Designing an antibody Fv against human PPT2

The target is human lysosomal thioesterase PPT2, whose residues carry no prefix: SYKPVIVVHGLFDSSYSFRHLLEYINETHPGTVVTVLDLFDGRESLRPLWEQVQGFREAVVPIMAKAPQGVHLICYSQGGLVCRALLSVMDDHNVDSFISLSSPQMGQYGDTDYLKWLFPTSMRSNLYRICYSPWGQEFSICNYWHDPHHDDLYLNASSFLALINGERDHPNATVWRKNFLRVGHLVLIGGPDDGVITPWQSSFFGFYDANETVLEMEEQLVYLRDSFGLKTLLARGAIVRCPMAGISHTAWHSNRTLYETCIEPWLS

The starting Fv has a heavy (H:) and a light (L:) chain, each numbered sequentially: VH: QVQLVQSGAEVKKPGSSVKVSCKASGGTFRNYAISWVRQAPGQGLEYLGYIIPEYGTANYNEKFKGRVTITADKSTSTAYMELSSLRSEDTAVYYCARGSKWFDSTPYYMDVWGQGTMVTVSS VL: DVVMTQSPLSLPVTLGQPASISCRSSQSLVHSDGNTYLYWFQQRPGQSPRRLIYKVSNRDSGVPDRFSGSGSGTDFTLKISRVEAEDVGVYYCMQGTYWPPTFGQGTKLEIK

Predicted starting complex, target first:
């Protein structure tokens, strides 16, 4: 039988969005128990990411307890950051495949309709003024805002991303790394036609330098210092990269070719 | 200096398939996007799809989805494009082209082109 | 699909005179990363296409400085300051901002 699958949705999203993904899993892995977590839906997805991590942790504990052989995580967009934090804070998780579906793993630096709706007069060049304030950090999207031109403010003010990346010293860093390294496989999915994640390479732990040149995962300080285990995972052969062009941000969980190529092989 | 060398011209009957090869020499291959573009006689250029050989990931123009398959063999630095259920309107020169590294930009740069492979579909 | 419209489709030019080719897209080509992925290709008779210009205005290595690209948003132009005999061929614009990449119809440049 197949390991249970837990699905974590993204910003302004809900469990309903994953109906096509559920169909694909049922076709290729019949009998698989799939749970799409119905927490922090819609506007609730703007709540601080640490609150979301706590709530999702409470929901996954009984699922993992019923499956001692392990579970898989499929985590979409903002949900991929929630899942990575989950894997860091849970010393007893039994996740085999962590499938990160177009998630801003190294942060976001792009003007989006979501940001215009939330902060109507802002642009990416000035959003650091809002996001790197205590008030701004109460919104999930600011928890992973990463302005490459104000790195000192990011490192000081980020309540979430700088911590889970080990970019700012904190007492739990060693434990979080140990916990995250318990994962069997890290499957990174994304592509250049996403249209929302900026840079799209954030889904592969790439990000801008100060000149807005994208540096890949292996060039990032967090990788080189192995701050939360990326270098160790890569050396172990546990990181799978699955880039695919031609898929927009809302289509990652409803594209059959993407599922068959990048997701299906990891749902043992 | 990288060069892309394609297989020779082919004459095919309607309903059959053709598989065109594209071998890279004098440069790197596997972590670049390899694109396929065609040109019917006297006509413009039409994008078919691409592959990133390192990861085996490919995608296709919807117009050709279901008929085109793009693959690669990293050990021989060769990409392949197979087009099935051939029709007379598929008569064209088929080009491979090397894009950028998959990570640096979009795969659509196409800075190095093969010499082209004429595929003629006739009965 | 993004439609790329070139003008003119046929361009007879006297040697030594300037030439200008227009390319218009059905929507803005500004990518979410701020770049504009608009390209120009030259195809000489009997040859494979050759890239001349990438990202609107950047000349490829070995492309003469008489070629220049400009434009923004939806309107783009390739200019040849002084046409030479070797410039004969078909010129294509292409957008790479949106999947799938799409080409203009081509502009046939001829010496007259």
């Amino acid at each position: 039988s197949y390991k249970p699958v837990i699905v974590v949705h993204g910003l302004f999203d809900s469990s309903y969005s994953f109906r096509h993904l559920l169909e694909y899993i049922n076709e290729t892995h019949p009998g698989t128990v799939v749970t799409v977590l119905d927490l922090f839906d819609g506007r609730e997805s703007l709540r601080p990411l640490w609150e979301q991590v706590q709530g999702f942790r409470e929901a996954v504990v009984p699922i993992m307890a019923k499956a001692p052989q392990g579970v898989h995580l499929i985590c979409y967009s903002q949900g991929g950051l929630v899942c990575r934090a989950l894997l860091s804070v849970m010393d007893d998780h039994n996740v085999d495949s962590f499938i990160s579906l177009s998630s801003p793993q190294m942060g976001q630096y792009g003007d989006t309709d979501y940001l215009k709706w939330l902060f109507p007069t802002s642009m990416r060049s000035n959003l650091y003024r809002i996001c790197y304030s205590p008030w701004g950090q109460e919104f999930s999207i600011c928890n992973y805002w990463h302005d490459p031109h104000h790195d000192d403010l990011y490192l000081n003010a980020s309540s979430f991303l700088a911590l889970i990346n080990g970019e700012r010293d904190h007492p739990n860093a060693t434990v979080w790394r140990k916990n995250f390294l318990r994962v069997g496989h890290l499957v990174l999915i994304g592509g250049p036609d996403d249209g929302v994640i900026t840079p799209w390479q954030s889904s592969f732990f790439g990000f801008y330098d100060a000149n807005e040149t994208v540096l890949e995962m292996e060039e990032q300080l967090v990788y080189l210092r192995d701050s939360f285990g990326l270098k160790t995972l890569l050396a172990r052969g546990a990181i799978v990269r699955c880039p695919m062009a031609g898929i927009s941000h809302t289509a990652w969980h409803s594209n059959r070719t993407l599922y068959e190529t990048c997701i299906e092989p990891w749902l043992s | 200096q990288v060069q892309l060398v394609q297989s020779g011209a082919e004459v095919k009957k309607p309903g059959s398939s053709v598989k065109v090869s594209c071998k890279a020499s004098g440069g790197t291959f596997r972590n670049y996007a390899i694109s396929w573009v065609r040109q019917a006689p006297g006509q413009g250029l039409e994008y078919l799809g691409y592959i990133i050989p390192e990861y085996g990931t490919a995608n296709y123009n919807e117009k050709f989805k279901g008929r085109v398959t793009i693959t690669a063999d990293k050990s021989t630095s060769t990409a392949y494009m197979e087009l099935s259920s051939l029709r007379s309107e598929d008569t064209a020169v088929y080009y491979c082209a090397r894009g950028s590294k998959w990570f640096d930009s979009t795969p659509y740069y196409m800075d190095v082109w093969g010499q082209g492979t004429m595929v003629t579909v006739s009965s | 699909d993004v439609v790329m419209t070139q003008s003119p489709l046929s361009l007879p030019v006297t040697l030594g005179q300037p030439a200008s080719i227009s390319c218009r897209s059905s929507q803005s080509l500004v990518h979410s990363d701020g770049n504009t992925y608009l390209y120009w290709f030259q195809q000489r008779p009997g040859q494979s296409p050759r890239r001349l210009i990438y990202k609107v205005s950047n000349r490829d290595s070995g492309v003469p400085d008489r070629f220049s690209g400009s434009g923004s948003g939806t309107d783009f132009t390739l200019k040849i300051s002084r046409v030479e005999a070797e410039d004969v061929g078909v010129y294509y614009c292409m957008q790479g901002t949106y999947w799938p990449p799409t080409f203009g119809q081509g502009t046939k440049l001829e010496i007259k």

Every structure here is predicted, and every verdict on binding is computed from those structures rather than measured.

1. What do H:R30S and H:N59Y do to the starting design? It ranks far worse with them, so the original remains the template, the design on which each round builds. H:R30 has no stable contact to lose, but H:N59 in CDR-H2 hydrogen-bonds to the backbone of A245. Tyrosine may be too bulky to take over that bond, although the mutant cannot be placed reliably and neither mutation is tested alone.

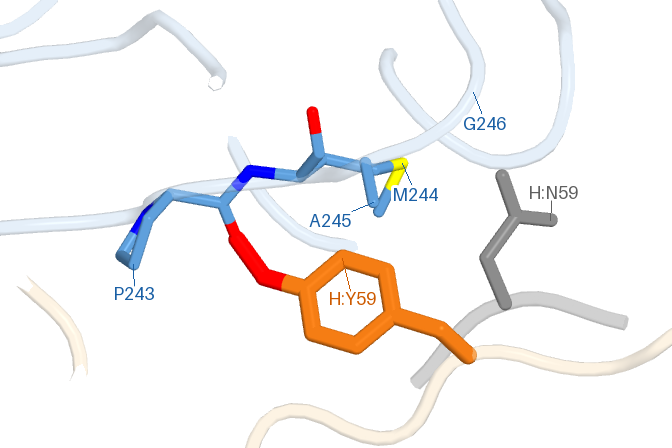
H:N59Y beside P243, M244, A245 and G246, with the old side chain gray, the new one orange and target residues blue. Here and below, any dashes link polar atoms that lie close in one sampled model; the text counts only contacts that most of the models share.

2. How does H:R30S fare alongside H:F103L? Predicted binding is much weaker, and the template stays. In CDR-H3, H:F103 lies against Q201, V214, L215 and E216. Leucine keeps the hydrogen bond from its backbone to Q201 but rests on W200 instead, suggesting that it cannot cover the patch as the broad aromatic ring does. Neither residue at H:30 engages the target.

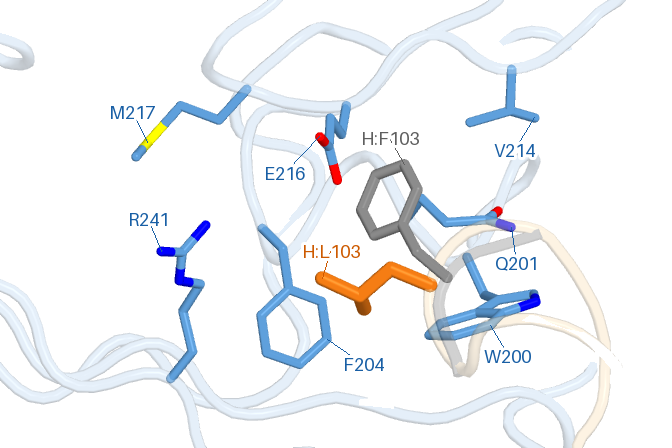
H:F103L among target residues including W200, Q201, V214 and E216.

3. What follows from combining H:Y50Q, H:T57F, H:N59F and L:W99T? The result is far inferior by the score and is dropped. In the template, H:Y50 and H:N59 hydrogen-bond to the backbone of A245, H:T57 bonds to that of P243, and L:W99 leans on D193, A245 and G246. Phenylalanine side chains cannot form such bonds, and the other two mutations remove aromatic surface. Either loss could matter, but the new pose is too uncertain to tell.

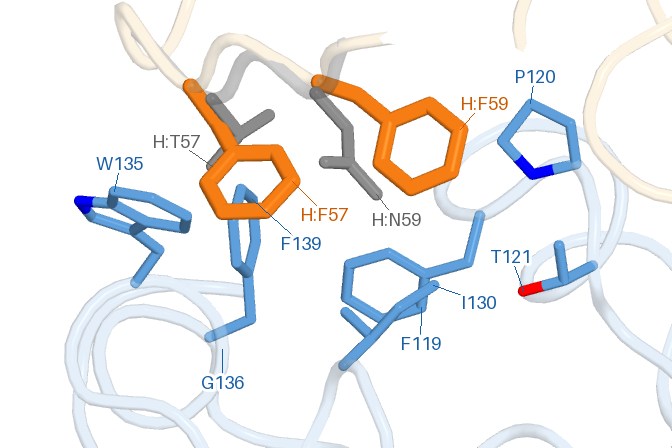
H:T57F and H:N59F, with the old binder overlaid on the new pose, near F119, P120, W135 and F139.

4. Does pairing H:R30S with H:N31S make a difference? The design ranks worse, leaving the template as it is. Neither CDR-H1 position holds a lasting contact before or after. Elsewhere, L:W99 loses its packing against D193, but the contacts do not explain how these mutations would cause that.

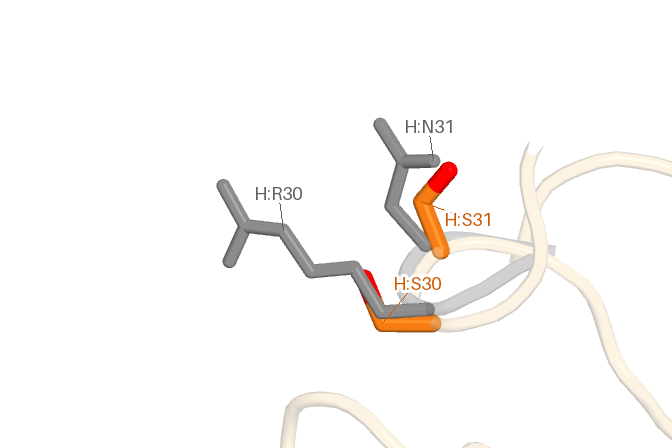
H:R30S and H:N31S, with no target residue close enough to draw.

5. What about H:R30S, H:A33Y, H:Y50R and L:H31R together? Predicted binding is stronger, and all four enter the template. H:R50 gives up the tyrosine's hydrogen bond to A245 but stays against that residue and forms a salt bridge with D193. L:R31 also pairs with D193 while preserving the bond to the P192 backbone. H:Y33 brushes P192, W200 and A245, where alanine had no regular contact, and H:S30 remains unengaged. L:S32 gains contacts with G110, D111 and T198, while H:T57 loses C242 and L:W99 loses A245. Positive charge around acidic D193 plausibly helps, though no single mutation can be credited.

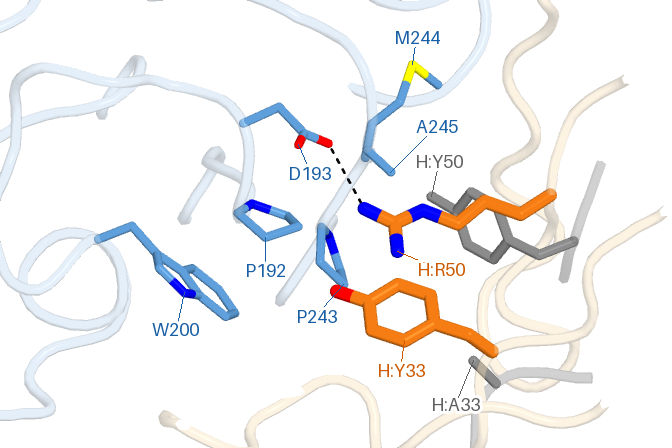
H:Y50R and H:A33Y near P192, D193, W200 and A245.

6. What does H:N31T do alone? The ranking is essentially unchanged, and the mutation is not kept. Neither asparagine nor threonine holds on to the target here, and the loss of packing between L:S32 and G110 has no evident cost.

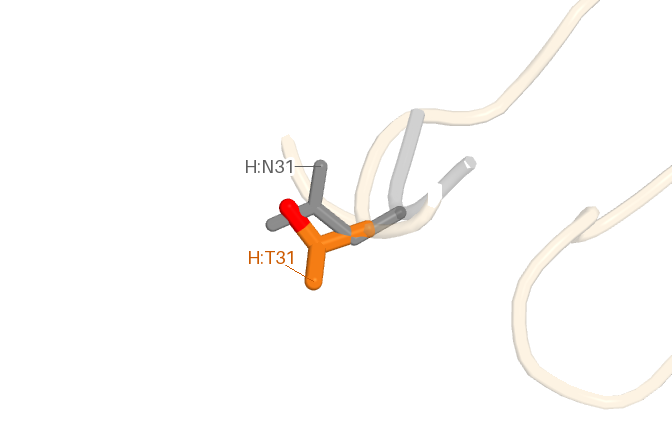
H:N31T, with no target residue within drawing range.

7. How do H:R50I, H:T106E, L:S32Y and L:D33T compare with the template? This design is superior by the score and replaces it. H:I50 still sits against A245 but has no salt bridge to D193. L:Y32 only grazes D111 and G195, whereas the serine hydrogen-bonded to D111 and T198. L:T33 trades a backbone bond to R124 for a light touch on T198, and H:106 stays out of contact. Elsewhere, H:T57 regains C242, H:S105 hydrogen-bonds to W200 and H:P107 settles on P192, while L:W99 leaves D193. The mutated residues' own contacts do not explain the gain, which may come from a better seating of CDR-H3.

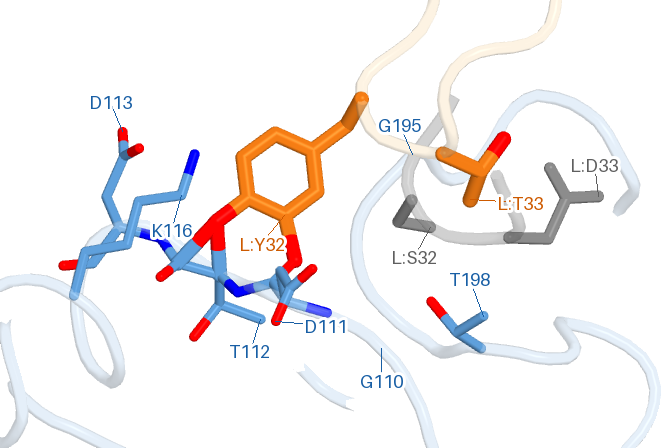
L:S32Y and L:D33T near G110, D111, G195 and T198.

8. What comes of H:I52M, H:A58M, H:S105Y, L:R31H and L:W99Q? The set ranks far worse and is discarded. H:M52 loses the isoleucine's packing on P243, and H:M58 merely skims M244. H:Y105 exchanges the serine's bond to W200 for packing on P192 and W200 and a bond to D193. L:H31 bonds to P192 and D193, which the arginine only brushes in this template, and L:Q99 meets A245 as well as G246. However, H:P107 comes off P192 and H:Y108 loses its hold on D193. The large tyrosine at H:105 may displace these neighbours, but five simultaneous mutations leave the cause open.

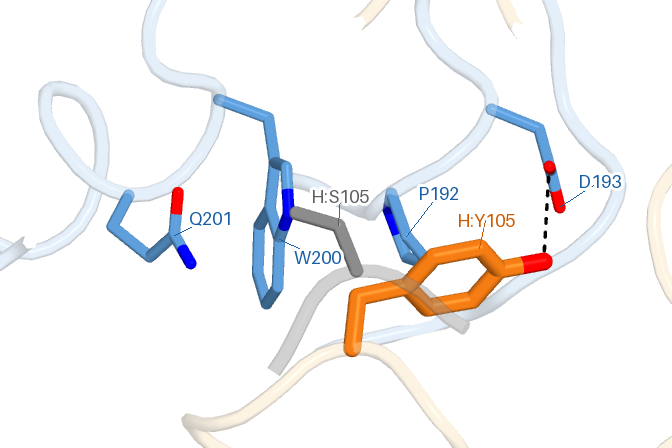
H:S105Y with P192, D193, W200 and Q201.

9. Where do H:N31T, H:N61A and H:E106T leave predicted binding? It stays about level, so the template is retained. None of these positions, including H:61 in the framework, has a persistent contact in either form. H:N59 picks up M244 as H:T57 lets go of C242.

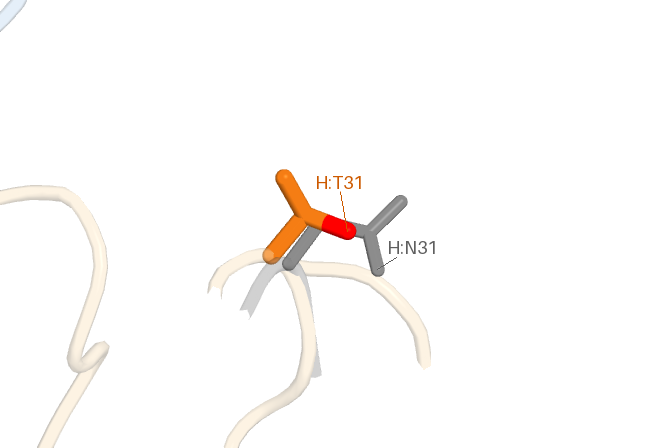
H:N31T, with no target residue near enough to appear.

10. What if H:I52L accompanies H:N31T and H:E106T? The design ranks about the same and is not adopted. Leucine rests on P243 just as isoleucine does, suggesting that either branched hydrophobic side chain suits the proline ring. The other two positions stay uninvolved. New packing on M244 and A245 comes with lost contacts to C242 and W200.

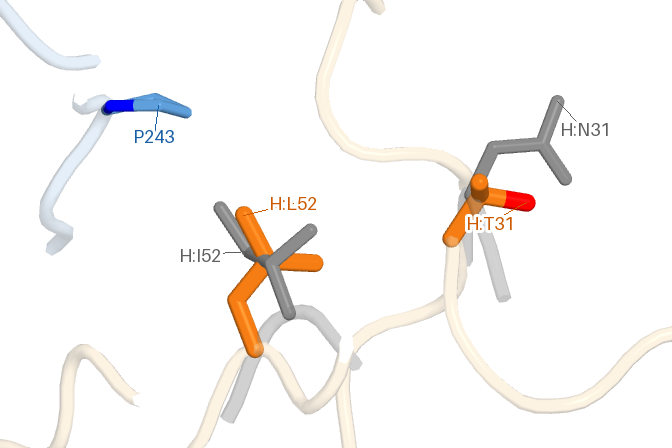
H:I52L and H:N31T, shown with P243.

11. And what happens with H:N31T, H:A58P and H:E106T? By the score it is roughly a tie, and the template stands. Proline lies against T257, which alanine only grazed, while the other two mutations add no contact of their own. Packing on M244 and A245 is again gained and that on C242 lost, with no clear net benefit.

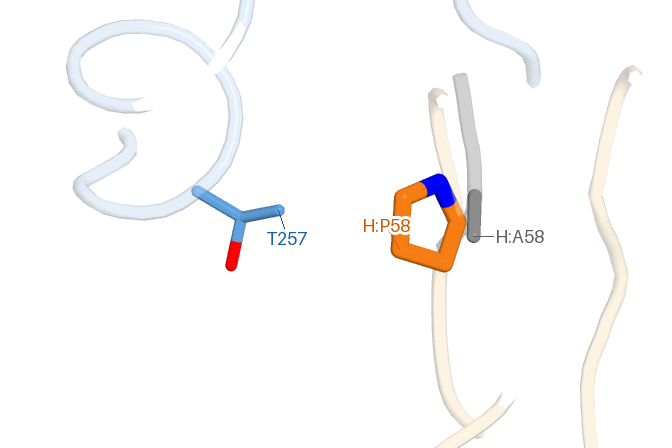
H:A58P next to T257.

12. What is the effect of H:G27Y, H:N31T, H:G56S, H:K101R and H:E106T? Predicted binding is slightly stronger, and all five pass into the template. H:R101 forms a salt bridge with E216, where lysine had no stable partner, and H:Y33 settles against A245. H:S56 brushes T261 as glycine did, and the other three positions remain out of contact. Arginine's broad charged group may reach E216 more readily, a plausible but unisolated source of the small gain.

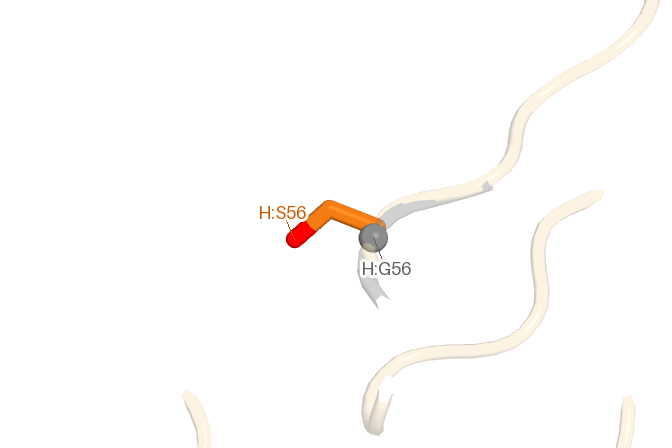
H:G56S, with no target residue close enough to be shown.

13. How does the template respond to H:T57W and H:F103Y? The mutant is far inferior by the score and is set aside. H:T57 fits against C242, P243 and M244 and hydrogen-bonds to the P243 backbone, an arrangement tryptophan is probably too large to copy. Tyrosine adds a hydroxyl to the ring that covers Q201 and V214 through E216. No dependable pose emerges to show which matters.

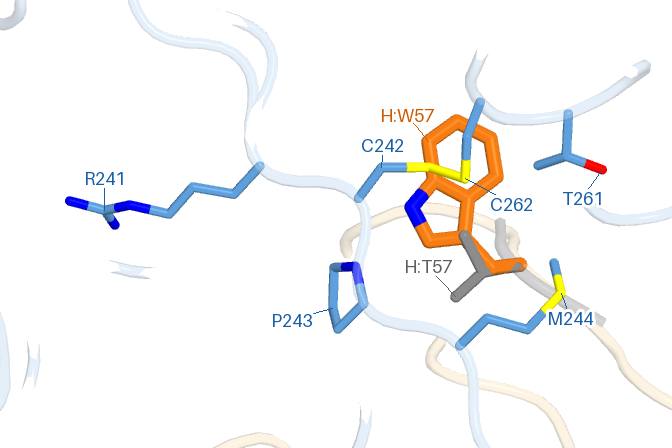
H:T57W near R241, C242, P243, M244, T261 and C262.

14. What does H:T57W give when paired with H:R101A? Predicted binding is much weaker, and neither mutation is kept. Alanine cannot form the salt bridge to E216, and tryptophan again replaces the snug threonine. The pose is unreliable, but every round that puts an aromatic residue at H:57 ranks far worse, which suggests limited room there, although other mutations are always present.

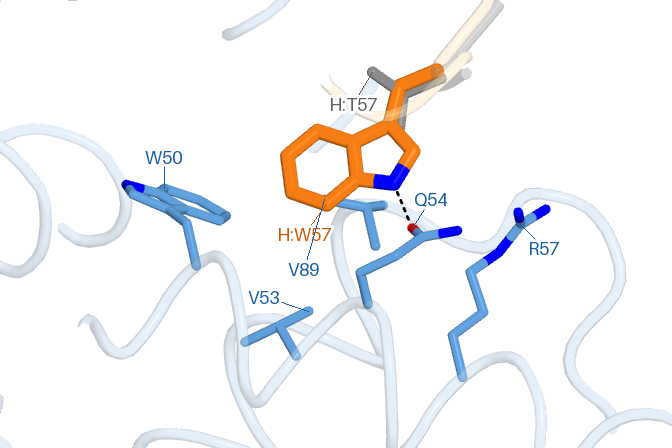
H:T57W, with the old binder overlaid on the new pose, near the target's W50, V53, Q54, R57 and V89.

The best design comes from round 12 and carries forward the templates of rounds 5 and 7. It ranks far better than the start, and its interface is predicted with confidence: VH: QVQLVQSGAEVKKPGSSVKVSCKASGYTFSTYYISWVRQAPGQGLEYLGIIIPEYSTANYNEKFKGRVTITADKSTSTAYMELSSLRSEDTAVYYCARGSRWFDSTPYYMDVWGQGTMVTVSS VL: DVVMTQSPLSLPVTLGQPASISCRSSQSLVRYTGNTYLYWFQQRPGQSPRRLIYKVSNRDSGVPDRFSGSGSGTDFTLKISRVEAEDVGVYYCMQGTYWPPTFGQGTKLEIK

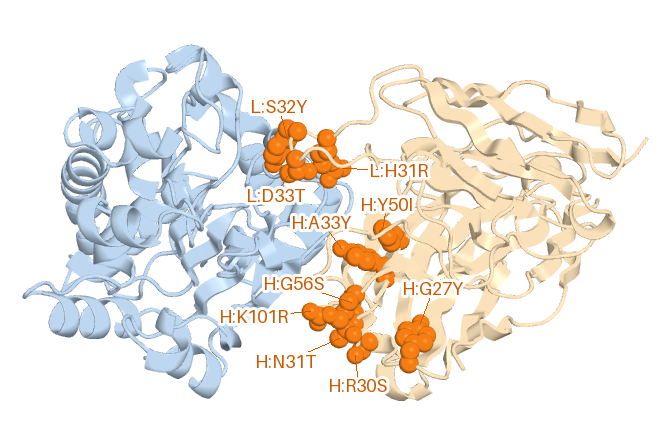
The final complex, with the target pale blue, the binder pale orange and side chains that differ from the start as orange spheres.

The predictions favor a binder that follows the R241 to G246 stretch closely. Small polar side chains at H:T57 and H:N59 hydrogen-bond to its backbone, isoleucine or leucine at H:52 covers P243, and H:Y33, H:I50, H:Y55 and L:W99 supply further packing. In CDR-H3, they favor aromatic rings, with H:W102 against W200 and F204 and H:F103 across Q201 and V214 through E216.

Around this core, the modelled interface pairs arginines with acids, H:R101 with E216 and L:R31 with D193, though a salt bridge from H:50 is dispensable. A small H:S105 bonds to W200 and Q201, H:P107 meets P192, H:Y108 bonds to D193, and L:Y32 bonds to the backbone of G195 through I197. The mutations to avoid, all judged in combination with others, are aromatic residues at H:57 or H:59, leucine or tyrosine at H:103, a bulky residue at H:105, and smaller polar replacements for L:W99.